A methionine on a short helix, its flexible nonpolar side chain lying near the edge of a β-sheet, marked the site on the target, holo-[acyl-carrier-protein] synthase from Eubacteriales. The binder was a 120-residue nanobody. All structures and binding effects described here were inferred by computation, and none was measured.

Target sequence: MYPGVDVIEIERVEQAFKRQPKLVERLFTERECKALKGKAVQSYAARFAGKEAILKTLGSELPGLSWHDIEILTNPSGEPIVYLSSRAMAKVSVRGGSQVRVSLSHNRTQAMAFAILT

Starting nanobody: QLQLVESGGGLVQPGGSLRLSCAASGFTISSYLSAWVRQPHGKGLEYIATILEDSGETYYSDSVKGRFTISRDNAKNTLYLQMNSLKPEDTAMYYCARLDYSGRLRIQYKGQGTQVTVSS

Backbone model:
């Protein structure tokens, strides 16, 4: 199994979205954008940290993934659920895994994610 | 009825080569994520090579990268594994597999396998 962790400053994310209004759609799928609509910037930052953490579980030598290859949604109980494209899943398989799980957290200034490929 | 039939296994010496074939029937192989998986005697399955539906992009485990090549002939509906520089640790039963994904990767169909034995 392979871990990945990422920490990101929430203000930096907020400033990036103001500077590039279409960046949200470039980072997040249509389903993710719908789920994040109306939420505080901390939720966006946590999801982005989640995508970064997930990428780290796939290894630095695995080219050709986009941000939309990785999707983080929630089940009805609020648990984060990772959905991967066929391309991302192929990378998981050859690293000896079958799925990636993620945990998201934030405080006032930082968002953090931990991911594990199992 | 869906079927995957592996062939081309055998006994080879270390450093040798083999080419495995997987004939698919009952479905179009290029429409699904496919893999070669292997199982050494008494051990679990290992995904060693994966080929994407449609695009045909390929990925390999570290254990075989640079030595094995997965390919697909859509006209023959057949998957291949070219195995070069074979080592004793490559000894295993080899399966081709059609994969499915619904939150977790799983083997939807596989064949009965073909044995590869690397020994002097």
């Amino acid at each position: 199994m392979y871990p990945g962790v990422d920490v990101i400053e929430i203000e930096r994310v907020e400033q990036a979205f103001k500077r590039q209004p279409k960046l949200v759609e470039r980072l997040f799928t249509e389903r993710e954008c719908k789920a994040l609509k109306g939420k505080a910037v901390q939720s966006y930052a946590a999801r982005f940290a989640g995508k970064e953490a997930i990428l780290k579980t796939l290894g630095s030598e695995l080219p050709g993934l986009s941000w939309h290859d990785i999707e983080i949604l929630t089940n009805p109980s609020g648990e984060p659920i990772v959905y991967l494209s066929s391309r991302a899943m192929a990378k998981v398989s050859v690293r000896g895994g079958s799925q990636v799980r993620v945990s998201l957290s934030h405080n006032r200034t930082q968002a953090m994610a931990f991911a594990i490929l199992t | 009825q869906l079927q995957l039939v592996e062939s081309g296994g055998g006994l080879v010496q270390p450093g040798g080569s083999l080419r495995l074939s997987c004939a698919a029937s009952g479905f179009t192989i290029s429409s699904y994520l496919s893999a070669w998986v292997r199982q050494p005697h008494g051990k679990g399955l290992e995904y060693i090579a994966t080929i994407l539906e449609d695009s045909g992009e390929t990925y390999y485990s570290d254990s075989v990268k640079g030595r094995f090549t997965i390919s697909r002939d859509n006209a023959k509906n057949t998957l291949y594994l070219q195995m070069n520089s074979l080592k004793p640790e490559d000894t295993a039963m080899y399966y081709c597999a059609r994969l499915d994904y619904s939150g977790r990767l799983r083997i939807q169909y596989k064949g009965q396998g073909t044995q590869v034995t690397v020994s002097s």

Residues were numbered sequentially along each chain, without an antibody numbering scheme. The target's methionine, M89, touched binder Y101 and L105, and the backbone of L105 was hydrogen-bonded to that of target S98. Binder Y47, L52, Y59 and S61 lay along the helix from S86 to V94. Binder E53 formed a hydrogen bond to target S86, and binder E57 a salt bridge with target R87.

Each mutant was made from the best nanobody so far, called the parent, and replaced it only if predicted to bind better.

## Mutant 1: Y101L

Binder Y101 rested against target M89. With leucine there, predicted binding was about the same. The new side chain touched target S86 as well as M89, suggesting that this contact did not require an aromatic ring.

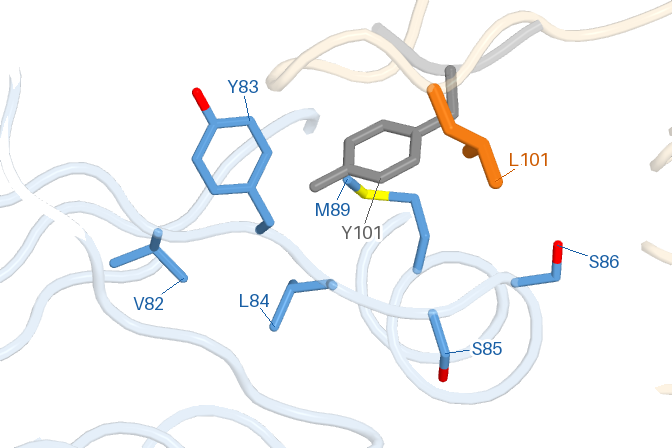
Y101L, with the old side chain gray, the new one orange and target residues, including S86 and M89, blue. Throughout, dashed lines are the polar contacts of just the one model drawn; the discussion ignores those that don't recur across predictions.

## Mutant 2: Y101F

The same tyrosine, beside target M89, lost only its hydroxyl. The modelled interface deteriorated. Phenylalanine still met M89, and binder L33 joined it there, so the contacts did not explain the decline.

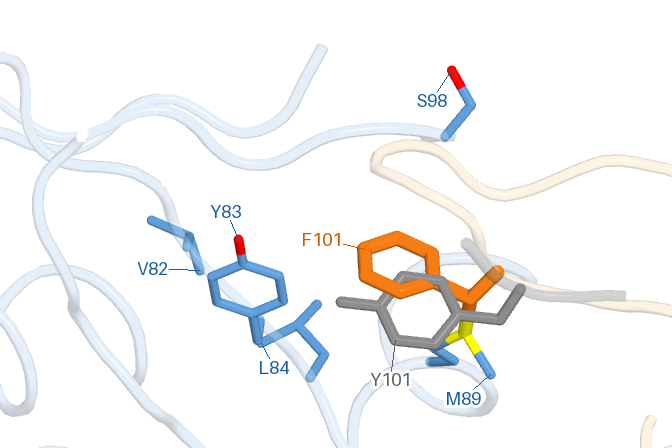
Y101F with target Y83, M89 and S98.

## Mutant 3: L105F

Binder L105 lay among target M89, S93 and S98. The phenylalanine mutant was predicted to bind far worse. It could not be placed reliably on the target, perhaps because a broad, rigid ring did not fit where the two backbones met.

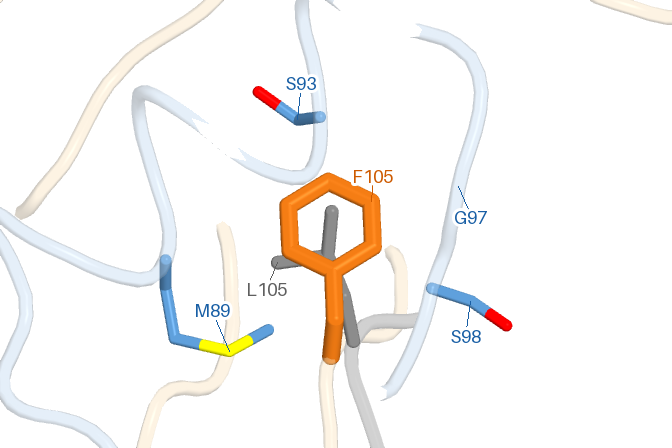
L105F with target M89, S93 and S98.

## Mutant 4: L52S

Serine replaced the binder leucine that covered target S86 and R87. The modelled interface deteriorated sharply, and no dependable binding arrangement emerged. Leucine had probably supplied nonpolar cover for the start of the helix, which a small polar residue could not.

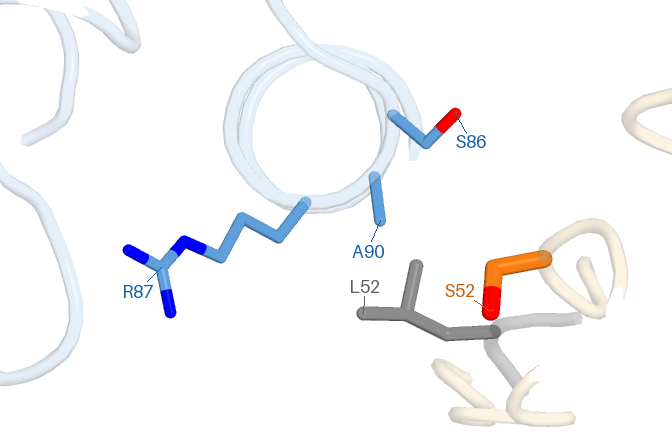
L52S with target S86, R87 and A90.

## Mutant 5: D100E

Binder D100, which had no lasting contact with the target, was lengthened by a methylene group. Predicted binding hardly changed. Glutamate only grazed target M89, while binder R104 came to rest against target S98.

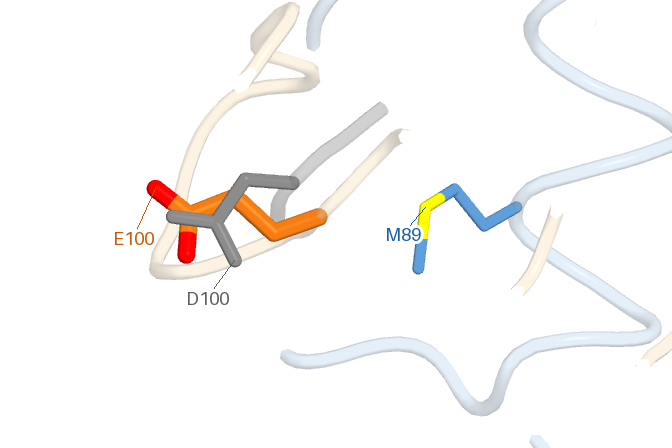
D100E with target M89.

## Mutant 6: L105A

Alanine cut back the binder side chain that touched target M89, S93 and S98. Predicted binding became far worse, and the nanobody's position was uncertain. Alanine retained the atoms needed for the backbone hydrogen bond, so the likely deficit was in side-chain packing.

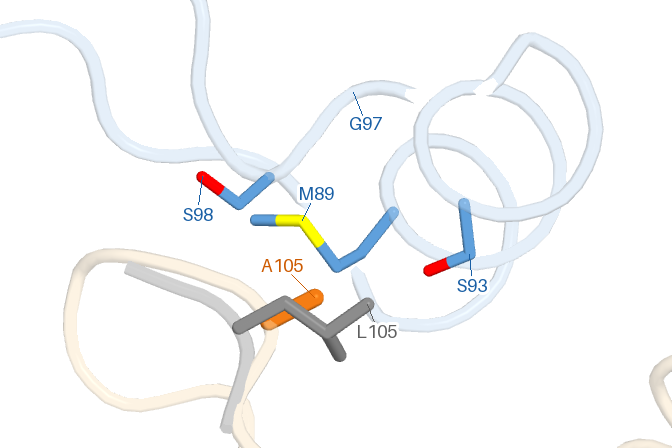
L105A with target M89, S93 and S98.

## Mutant 7: Y59W

Binder Y59 stretched across target R87, A90, K91 and V94. With tryptophan in its place, the modelled interface deteriorated greatly. No convincing complex was obtained, possibly because the fused rings were too bulky to lie against the helix.

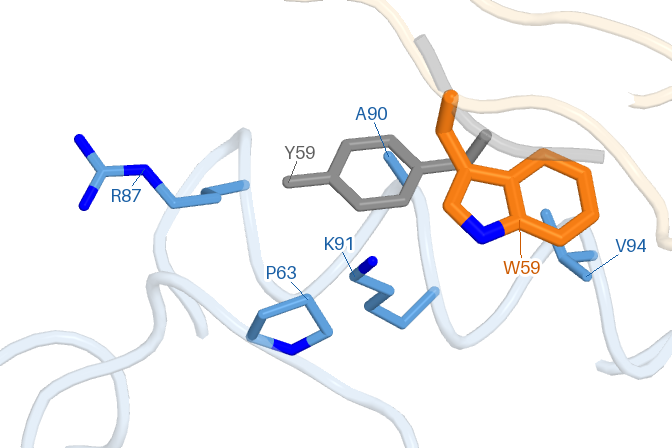
Y59W with target R87, A90, K91 and V94.

## Mutant 8: G103S+L105I

Binder G103 brushed target Q99, while binder L105 met target M89, S93 and S98. The double mutant was predicted to bind better and became the parent. Serine reached target Y83, and isoleucine kept M89, S98 and the backbone hydrogen bond but lost S93. Either the added strand contact or the reshaped aliphatic side chain might have helped, since neither edit was tested alone.

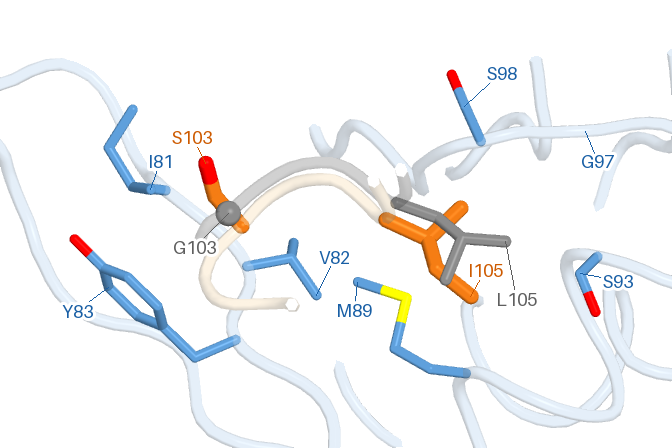
G103S+L105I with target Y83, M89, S93 and S98.

## Mutant 9: D100E

Binder D100 still lacked a steady target partner when it was lengthened in the new parent. This time the modelled interface improved, and the edit was carried forward. Glutamate found no steady partner either, but binder I105 now touched target S93. The effect was probably indirect, and dependent on the surrounding loop.

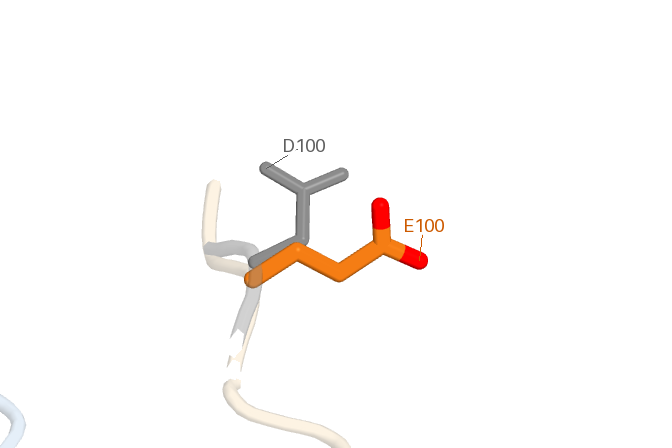
D100E, with no target residue near enough to be drawn.

## Mutant 10: E53L

Leucine replaced the binder glutamate that was hydrogen-bonded to target S86. The mutant was predicted to bind worse. Leucine made no lasting contact, and binder R104 lost its hydrogen bond to target S98. A hydrocarbon side chain apparently offered nothing in exchange for the polar interaction.

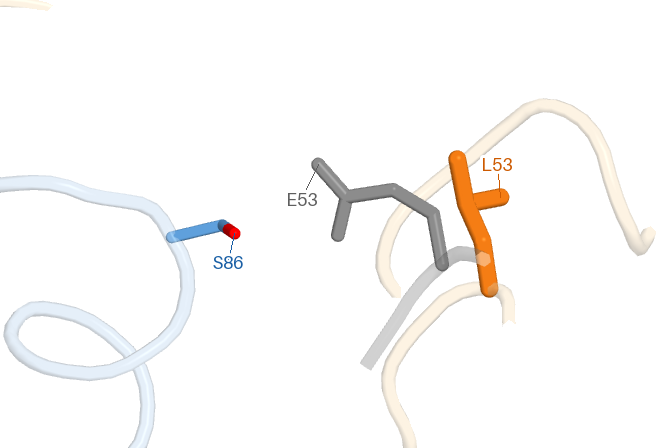
E53L with target S86.

## Mutant 11: I105T

Binder I105 sat against target M89, S93 and S98. Threonine made the modelled interface deteriorate severely, leaving no trustworthy placement. It shared isoleucine's β-branching but was smaller and carried a hydroxyl, probably a poor match for the methionine.

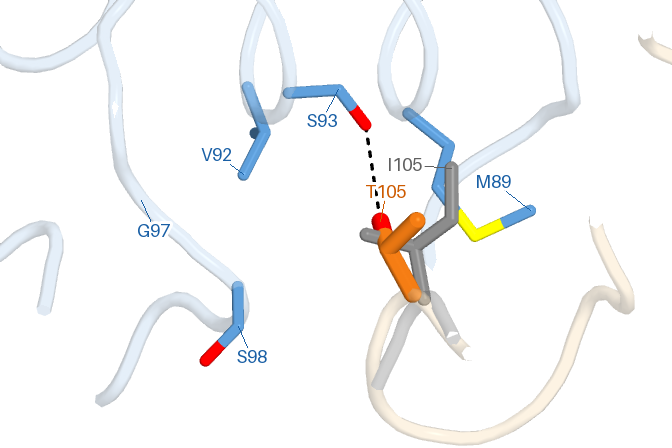
I105T with target M89, S93 and S98.

## Mutant 12: Y59Q+I105V

In the parent, Y59 touched target R87, A90 and K91, and I105 touched target M89, S93 and S98. Together the edits left predicted binding about level. Glutamine hydrogen-bonded to the R87 backbone and kept A90 and K91, while binder E57 gained packing against R87. Valine lost only S93. Being nearly threonine's shape, it suggested that polarity had been threonine's drawback, although the second edit clouded the comparison.

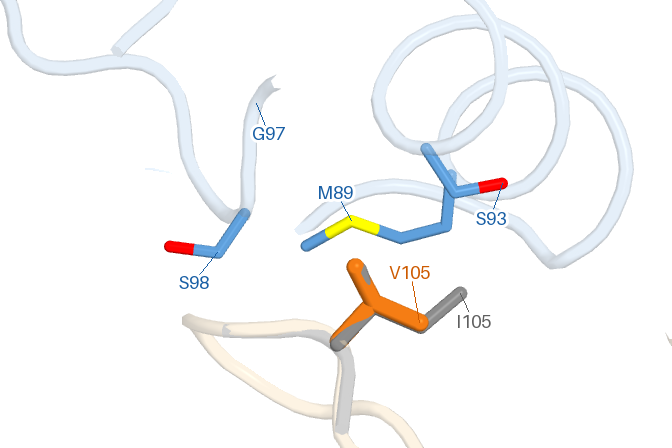
I105V with target M89, S93 and S98.

## Mutant 13: L52D+E57D

Binder L52 leaned on target S86 and R87, and binder E57 paired with the charge of R87. With aspartate at both positions, the nanobody was predicted to bind far worse. It adopted a different pose, in which neither aspartate held a steady contact. Lost nonpolar cover, shorter reach toward the arginine, or both could have been responsible.

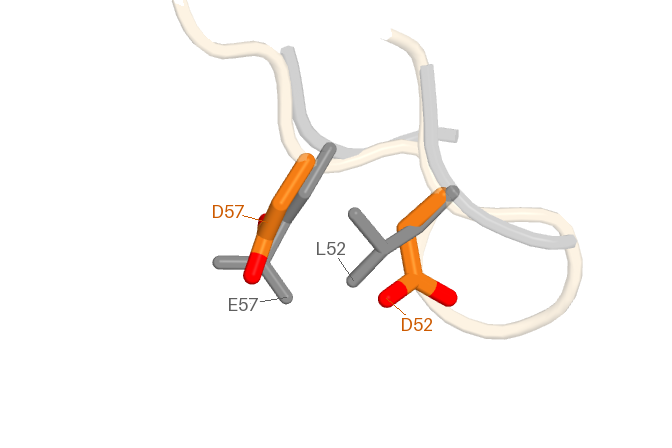
L52D+E57D, with the old binder laid onto the new pose and no target residue near enough to be drawn.

## Mutant 14: S103M

Binder S103 lay against target Y83. On its replacement by methionine, the modelled interface deteriorated steeply. The longer side chain kept Y83 and also reached target I81, so the contacts gave no reason for the loss.

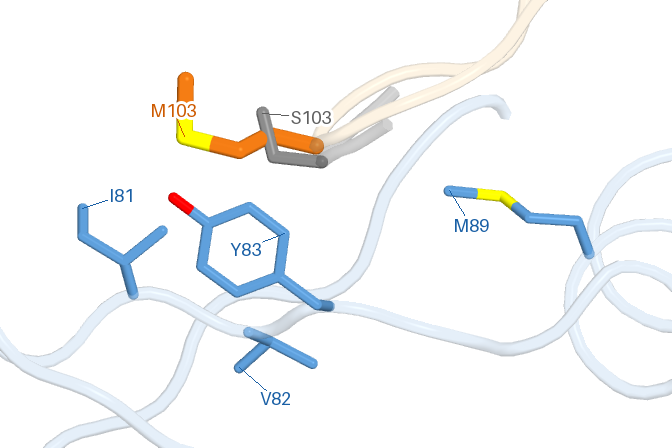
S103M with target I81, Y83 and M89.

## Mutant 15: T50I+E57A

Binder T50 skimmed target A90, S93 and V94, and binder E57 formed the salt bridge to target R87. The mutant was predicted to bind about as well as the parent. Isoleucine settled against A90 and V94, whereas alanine made no steady contact. Binder E53 also lost its hydrogen bond to target S86, and binder I105 its contact with S93. Better packing may have offset these losses.

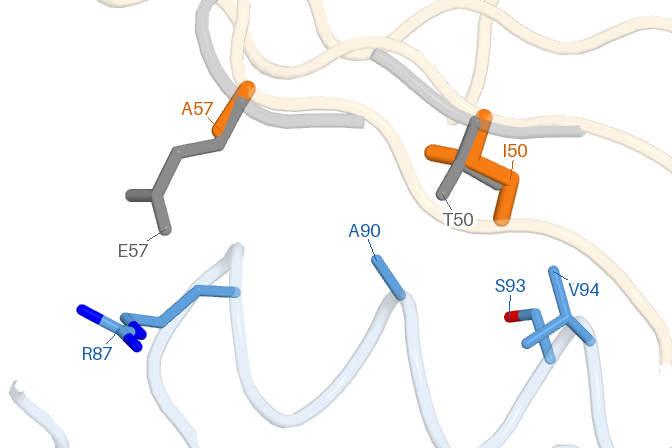
T50I+E57A with target R87, A90, S93 and V94.

## Mutant 16: T50V

Binder T50, in light contact with target A90, S93 and V94, exchanged its hydroxyl for a methyl group. Predicted binding improved, and this mutant became the parent. Valine packed against A90 and V94, whose hydrocarbon side chains probably favored a nonpolar neighbor over a polar one of similar size.

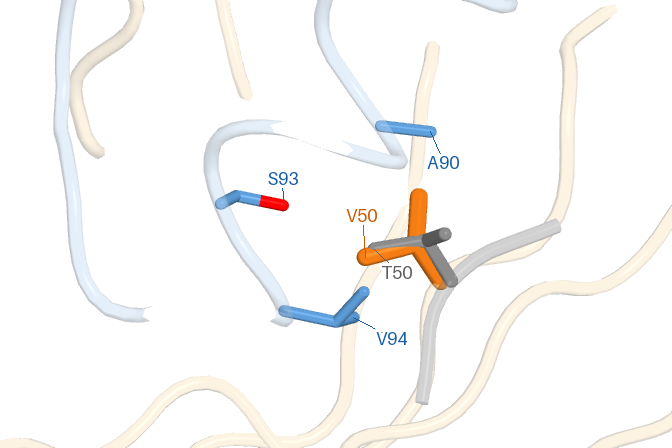
T50V with target A90, S93 and V94.

## Mutant 17: S103Y

Tyrosine replaced the binder serine next to target Y83. The modelled interface neither improved nor deteriorated appreciably. The ring touched target I81 and Y83, while binder V50 lost target V94. Methionine had reached the same strand residues and fared far worse, so size alone did not account for this position.

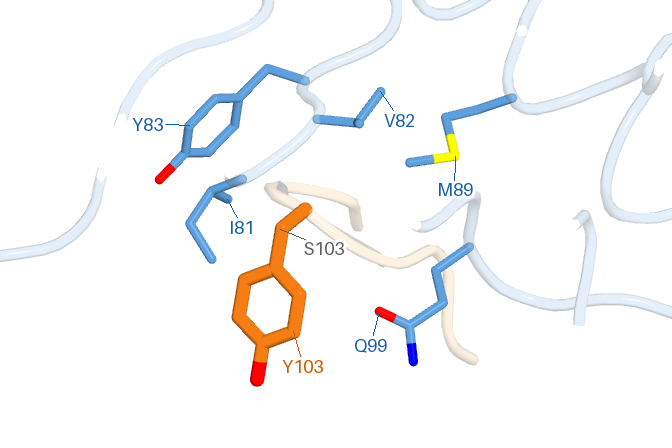
S103Y with target I81, Y83 and Q99.

## Mutant 18: Y101L

In this parent, Y101 touched both target S86 and M89. Leucine again left predicted binding essentially unchanged. It kept both partners, although binder V50 lost target V94 and binder I105 lost target S93. An aliphatic side chain thus seemed adequate here, without offering an advantage.

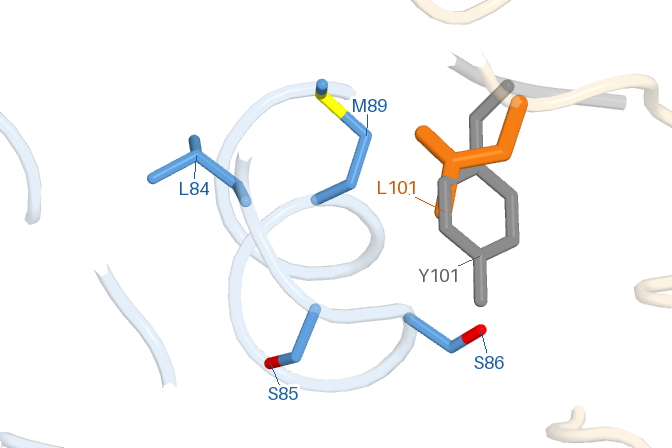
Y101L with target L84, S85, S86 and M89.

## The final design and what the target favored

Mutant 16 was the best overall. It carried T50V+D100E+G103S+L105I and was predicted to bind far better than the starting nanobody, with a confidently modelled interface.

Final nanobody: QLQLVESGGGLVQPGGSLRLSCAASGFTISSYLSAWVRQPHGKGLEYIAVILEDSGETYYSDSVKGRFTISRDNAKNTLYLQMNSLKPEDTAMYYCARLEYSSRIRIQYKGQGTQVTVSS

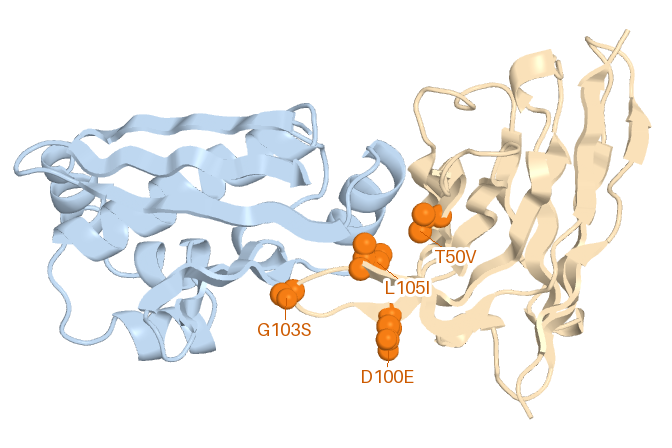
The final complex, with the target pale blue, the binder pale orange and side chains that differ from the start as orange spheres.

The predictions favored moderately sized nonpolar side chains against the target helix. Binder position 105 called for an aliphatic residue beside target M89, together with the backbone hydrogen bond to target S98. Leucine served, as did isoleucine and valine in double mutants. Along the helix, the models preferred valine at binder 50, facing target A90 and V94, and leucine at binder 52, over target S86 and R87. Tyrosine suited binder 59, where glutamine was tolerated alongside another edit, and tyrosine or leucine suited binder 101.

Around this core, the predictions favored keeping binder E53 for target S86 and, less certainly, binder E57 for target R87. Serine or tyrosine at binder 103 was acceptable against target Y83. Glutamate at binder 100 helped only after its loop had changed.

The predictions weighed most heavily against alanine, threonine or phenylalanine at binder 105, small polar residues at 52, tryptophan at 59 and methionine at 103, and less heavily against phenylalanine at 101 and leucine at 53. Touching more of the target did not by itself improve predicted binding.